User: What surface of the target does this antibody Fv cover?

Model: It lies across strands and loops near the N-terminus of a Bacillus PqqD family protein and reaches the C-terminal strand. Structures and binding effects here come from prediction, so they are informed guesses rather than measurements.

User: These are the sequences, numbered sequentially along each chain.

Target: MTKYIRNPFVNSRVINNKFYISNHKQGYELNEVSKEIWVLLKNPTSINDITHYIIEEFDGDKDEISKDIEDFIIQLHSKELVDKV

Starting Fv: VH: EVQLQESGPSLVKPSQTLSLTCSVTGDSVTDFTWSWIRKFPGNKLEYMGYINIWGDIYYHPSLKSRISITRDTSKNQHYLQLSSVTTEDTATYYCANNSGSYWGEGTLVTVSA VL: DIVLTQSPATLSVTPGDSVSLSCRASQSVGYNLHWYQQKSHESPRLLIKYISVLESGIPSRFSGSGSGTDFTLSINSVETEDFGMYFCQQANSPTFTFGGGTKLEIK

Here is the predicted structure of the unmutated complex.
Amino acid sequence: MTKYIRNPFVNSRVINNKFYISNHKQGYELNEVSKEIWVLLKNPTSINDITHYIIEEFDGDKDEISKDIEDFIIQLHSKELVDKV
Amino acid sequence: EVQLQESGPSLVKPSQTLSLTCSVTGDSVTDFTWSWIRKFPGNKLEYMGYINIWGDIYYHPSLKSRISITRDTSKNQHYLQLSSVTTEDTATYYCANNSGSYWGEGTLVTVSA
Amino acid sequence: DIVLTQSPATLSVTPGDSVSLSCRASQSVGYNLHWYQQKSHESPRLLIKYISVLESGIPSRFSGSGSGTDFTLSINSVETEDFGMYFCQQANSPTFTFGGGTKLEIK
Repeated sequence: MTKYIRNPFVNSRVINNKFYISNHKQGYELNEVSKEIWVLLKNPTSINDITHYIIEEFDGDKDEISKDIEDFIIQLHSKELVDKV
Repeated sequence: EVQLQESGPSLVKPSQTLSLTCSVTGDSVTDFTWSWIRKFPGNKLEYMGYINIWGDIYYHPSLKSRISITRDTSKNQHYLQLSSVTTEDTATYYCANNSGSYWGEGTLVTVSA
Repeated sequence: DIVLTQSPATLSVTPGDSVSLSCRASQSVGYNLHWYQQKSHESPRLLIKYISVLESGIPSRFSGSGSGTDFTLSINSVETEDFGMYFCQQANSPTFTFGGGTKLEIK
């Protein structure tokens, strides 16, 4: 069971009421849902557990939400914003 | 490949300002959060502060009245200034990226009359 | 500031011995407890991140364990290249702090 944890050396900044995170080269904007995911990742968390949390907290198509979360986590990992643990 | 090199005087007199340069090659000085760490003679490590990609700065609270971290994108360098030094500021000074994957070689600065 | 207390201060061993180095935090640091090695005349090198995850290129004889406030770095069958200083670091809150270090030396 693969879990992800956010890189503690990632910096964040609010610019024009938008929340950005960065480790290398550029900042990445987080929206309301992805900020919730970012908070969950303070501790090792699996994609399945993230999906369950977000589906319970937000309205929307469960299949679409699940795919969006998986794509988001893979993107964060590829940018070294999170690590596998 | 990212490389970091510290430079500056090896001897500074008490009450003066310690000024160090970190030269970055293999990447841009705006592409990482860059930090300064120092190691005291007793092998104690102290995280001094950083400058991030946006230019936001963090200083260790014990140093905030004396420390300045800046950068120059045209020279691809970042800088440490520590004012009003005492012999207790004698240490080896390192620049590093914030996650600790790249470190400079370190430069010993002795504060002595 | 979170204080990290490392023990012992010095550990004298013969190559081939297995050893454990302790790091105790003054308050919980979650999973953001990392270990660095520093050999004489070298810069620090990241060994282990998130308590137990080996950094790329680090030999499998190194391992990390612990939780909450009590953490351990273990070296199974110490090699001559392993002698030097070992520091734990917490990165749970912004005044990131290092332990006082353990010197691993040849007996």

VL Y50 touches the target's I5, P8, D83 and V85, hydrogen-bonding to D83. How does VL Y50I affect binding?

Model: Predicted binding is essentially unaffected, so the starting design remains the incumbent, our best so far. Isoleucine keeps I5, P8 and D83, suggesting that the hydrogen bond and V85 contact are dispensable.

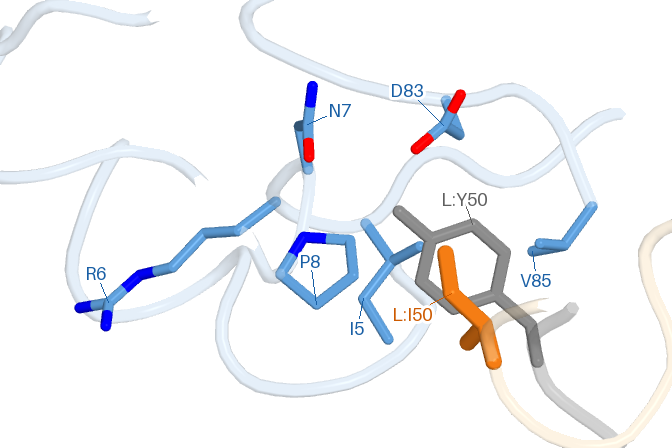
VL Y50I near target I5, P8, D83 and V85, with the old side chain gray, the new orange and target residues blue. Throughout, dashed lines are the polar contacts of just the one model drawn; a bond that most other predictions lack is treated as absent in the text.

User: VH G100 has no stable target contact. Would G100K be a step backward?

Model: No, a predicted step forward, and this candidate becomes the incumbent. Lysine makes no stable contact either, so the contacts leave the gain unexplained.

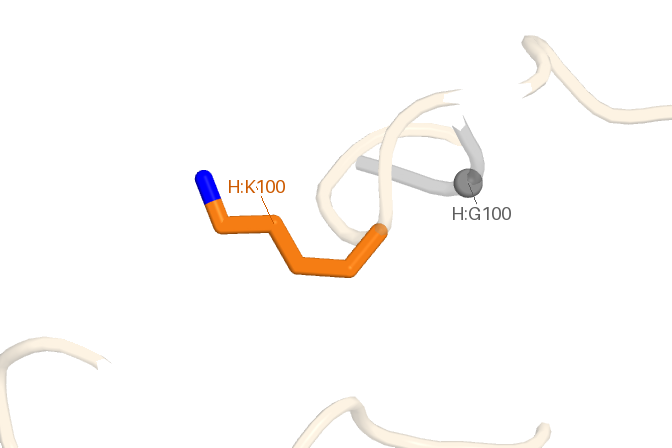
VH G100K, with no target residue close enough to draw.

User: VH W54 lies against target N11, S12, R13, Y20, I21 and S22, with a backbone hydrogen bond to R13. Which way does W54F move affinity?

Model: Sharply downward in the prediction. Phenylalanine keeps R13 and S22 and reaches G27, but loses the rest. Its smaller ring probably cannot span these strands.

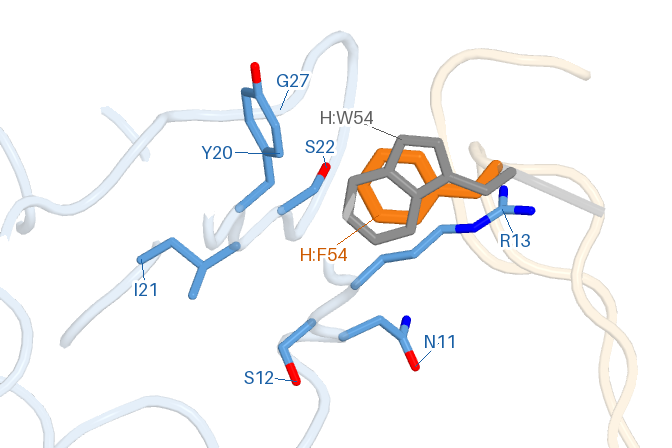
VH W54F among target N11, R13, Y20, S22 and G27.

User: VL Y31 touches target I5 and P44. Does Y31F make a better or worse binder?

Model: Neither; it is predicted to be comparable, and the incumbent stays. Phenylalanine keeps those contacts and adds N43, so the hydroxyl seems unnecessary.

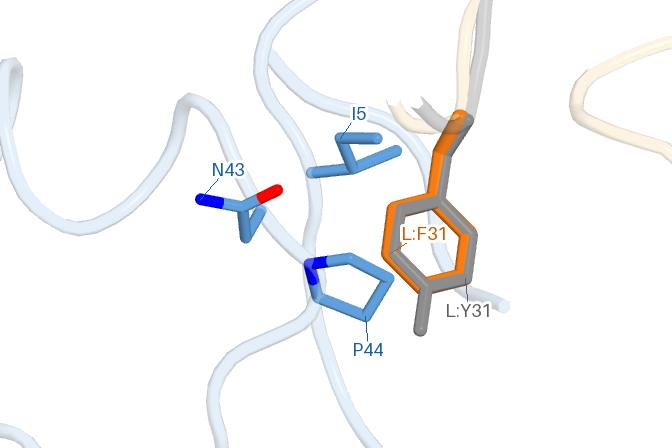
VL Y31F beside target I5, N43 and P44.

User: VH I53 touches target S22 and Q26, VL A91 touches P8 and F9, and VL S93 has no stable partner. With VH I53T, VL A91R and VL S93I together, is binding tighter, looser or the same?

Model: Much looser, as modelled, and the complex cannot be placed reliably. Arginine may suit the nonpolar P8 and F9 poorly, but no mutation can be singled out.

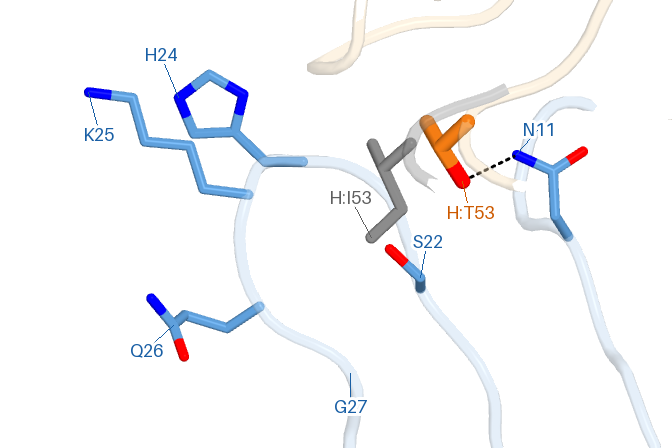
VH I53T near target S22 and Q26.

User: VH D56 forms a salt bridge with target R13. Does D56H weaken or strengthen the grip?

Model: It greatly weakens the predicted grip, leaving no trustworthy binding arrangement. Mostly neutral histidine presumably cannot replace a negative charge facing arginine.

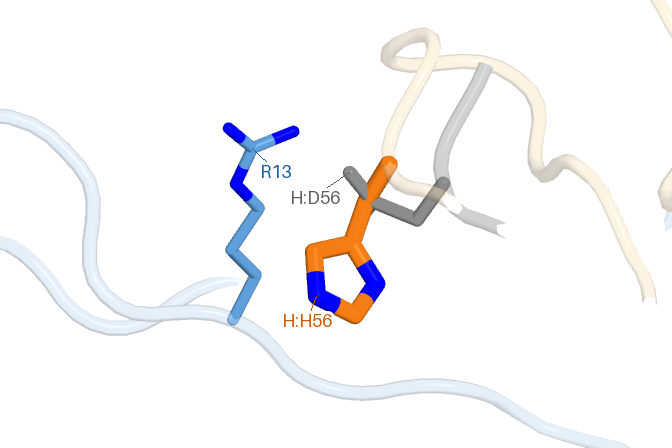
VH D56H beside target R13.

User: VH N98 rests against target F9. What does N98L do to the favourability of binding?

Model: It goes up in the prediction, and this candidate, retaining G100K, becomes the incumbent. Leucine still meets F9 and probably suits the aromatic ring better than a polar amide does. Elsewhere, VH K100 now touches H24, while VH D27 trades H24 for a salt bridge with K25.

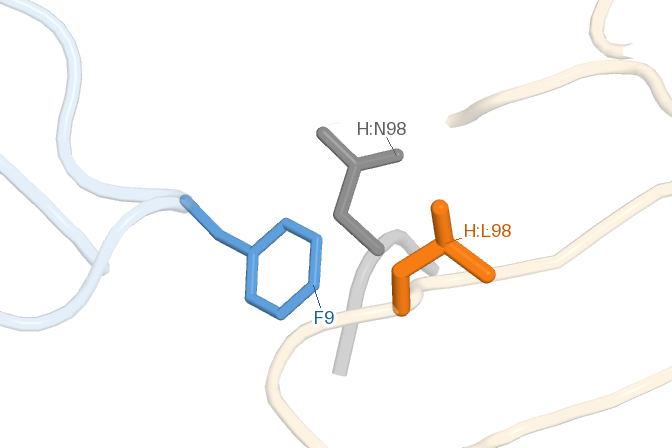
VH N98L beside target F9.

User: VL Y50 still meets target I5, P8, D83 and V85. Would Y50K be a setback?

Model: Yes, predicted binding worsens greatly. Lysine keeps I5 and P8 and hydrogen-bonds to the R6 backbone, but forms no salt bridge with D83. VH Y50 and N52 also lose target N11. Since isoleucine is tolerated, the likely problem is charge on a largely nonpolar patch.

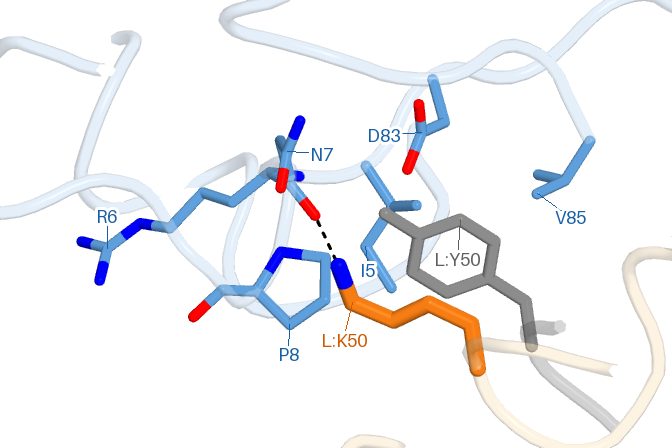
VL Y50K near target I5, R6, P8 and D83.

User: In the incumbent, VH K100 touches target H24 and forms a salt bridge with E80. Where does K100F take affinity?

Model: Far downward, by prediction. Phenylalanine meets F9 instead, and VH D27 and D31 lose contacts with K25. The ring may displace the binder, besides giving up the charge pairing with E80.

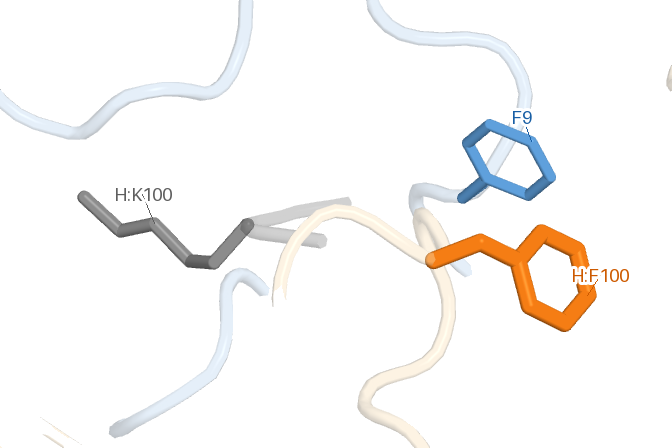
VH K100F near target F9, with the old binder laid onto the new pose.

User: VH W54 covers the target strands around R13, VH D56 pairs with R13, and VL H34 only grazes P8 and F9. Do VH W54R, VH D56S and VL H34R make a better or worse binder?

Model: A much worse one, as computed. VL R34 touches F9, but VH S56 has no stable partner and VH R54 sits against the like-charged R13. Repulsion and lost tryptophan packing are plausible causes, though their shares are unknown.

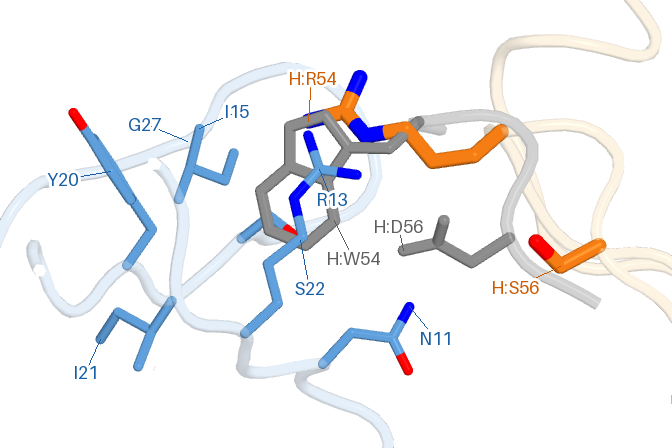
VH W54R and D56S near target R13, Y20 and S22.

User: VH D31 holds target K25 by a salt bridge and a backbone hydrogen bond, VH L98 touches F9, and VL Y50 spans I5, P8, D83 and V85. What is the verdict on VH D31Y, VH L98I and VL Y50L?

Model: Looser predicted binding. VH Y31 loses the salt bridge, VH I98 keeps F9, and VL L50 loses V85 and the D83 hydrogen bond. VH contacts with target N7 and N11 also go, although VL K49 gains a salt bridge with D83. The cost cannot be assigned to one mutation.

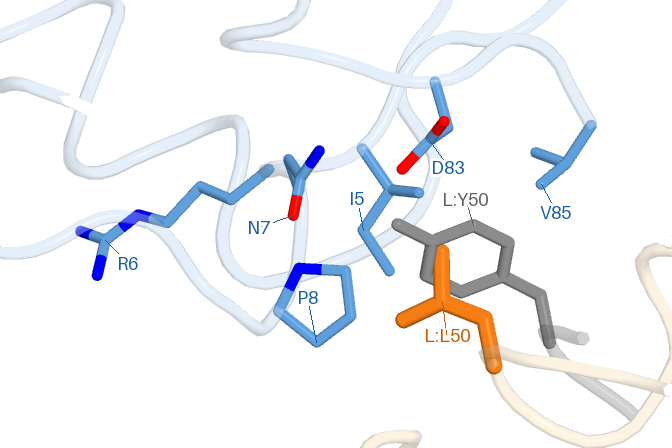
VL Y50L near target I5, P8, D83 and V85.

User: VH N52 touches target N11. Does N52W strengthen or weaken the grip?

Model: It weakens it greatly in the model. Tryptophan still touches N11, but VH T33 and Y50 lose their hydrogen bonds to it, and VH D31 loses its K25 salt bridge. The bulky ring probably crowds this polar site.

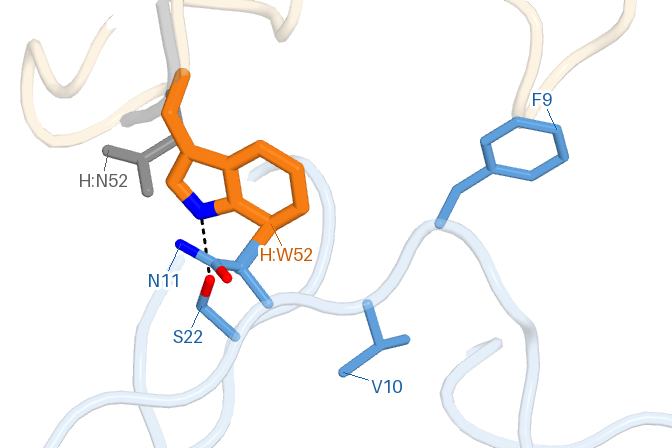
VH N52W near target F9, N11 and S22.

User: VL A91 touches target P8 and F9, while VH I57 and VL N92 lack stable contacts. How is binding affected by VH I57T, VL A91L and VL N92D?

Model: It is predicted to improve, and all three enter the incumbent alongside G100K and N98L. VL L91 keeps P8 and F9, while the other two still lack stable partners. Leucine may fill the space better, but its contribution is not isolated.

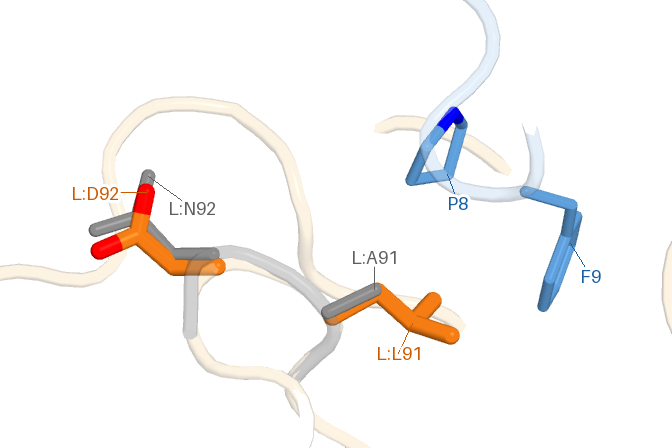
VL A91L and N92D near target P8 and F9.

User: VH D31 still forms its salt bridge and backbone hydrogen bond with target K25. Would D31I be a step backward?

Model: No, more like standing still in the prediction, so the incumbent stays. The backbone bond survives, while the K25 salt bridges from this position and VH D27 vanish. Those charge pairs appear dispensable.

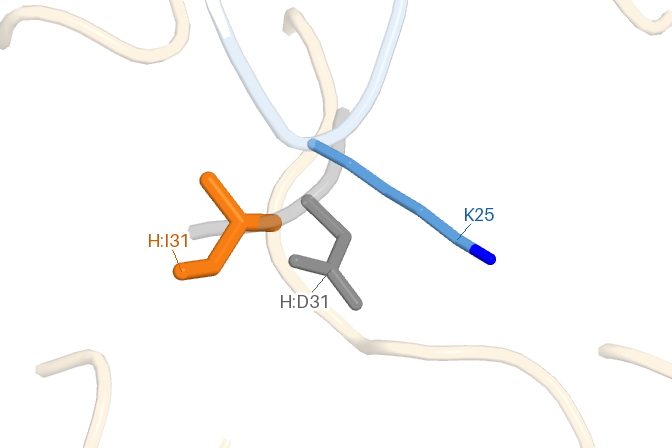
VH D31I beside target K25.

User: VH D31 holds target K25, VH Y50 hydrogen-bonds to N11, and VL Y31 touches I5 and P44. Which way does affinity move with VH D31E, VH Y50S and VL Y31W?

Model: Predicted affinity stays about level, and the incumbent remains. Glutamate and tryptophan preserve their positions' contacts, while serine loses N11. VH T33 regains a hydrogen bond to N11 and VL D92 pairs with target K42, perhaps compensating.

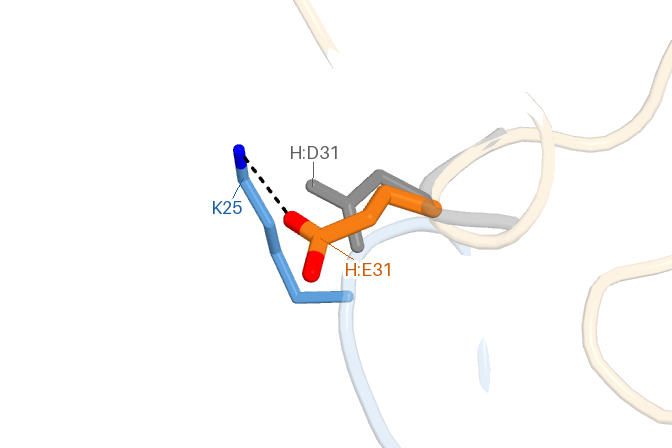
VH D31E beside target K25.

User: VL L91 sits against target P8 and F9. Does L91D give a better or worse binder?

Model: A far worse one, by prediction. Aspartate keeps P8 but loses F9. Alanine and leucine both reach that ring, and burying a charge beside it is probably costly.

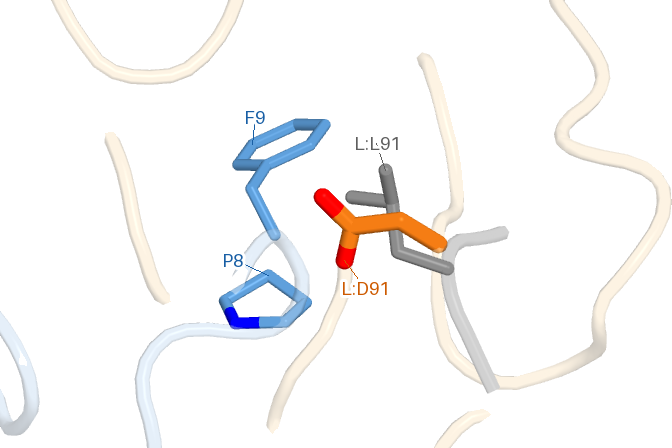
VL L91D beside target P8 and F9.

User: Which design is best overall?

Model: The incumbent with VH I57T, N98L and G100K plus VL A91L and N92D. It is predicted to bind far better than the start, with a confidently modelled interface.

Final Fv: VH: EVQLQESGPSLVKPSQTLSLTCSVTGDSVTDFTWSWIRKFPGNKLEYMGYINIWGDTYYHPSLKSRISITRDTSKNQHYLQLSSVTTEDTATYYCANLSKSYWGEGTLVTVSA VL: DIVLTQSPATLSVTPGDSVSLSCRASQSVGYNLHWYQQKSHESPRLLIKYISVLESGIPSRFSGSGSGTDFTLSINSVETEDFGMYFCQQLDSPTFTFGGGTKLEIK

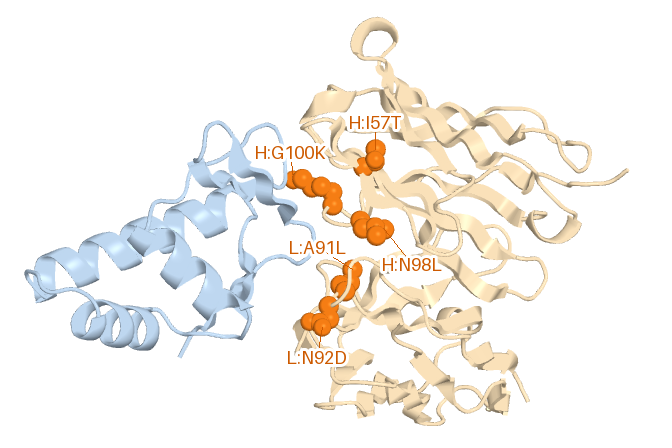
The final complex, target pale blue and binder pale orange, with side chains that differ from the start as orange spheres.

User: What does this target want from a binder?

Model: The predictions favor nonpolar side chains around the target's P8 and F9, with leucine at VH 98 and VL 91. They favor tryptophan at VH 54 across the strands, aspartate at VH 56 facing R13, compact asparagine at VH 52 beside N11, and lysine at VH 100 near H24 and E80.

There is latitude elsewhere. VL 50 accepts tyrosine or isoleucine, VL 31 accepts different aromatics, and VH 31 can lose its charge while its backbone still holds K25.

The predictions argue against lysine at VL 50, aspartate at VL 91, a smaller ring at VH 54, loss of the acid at VH 56, and bulky aromatics at VH 52 or 100.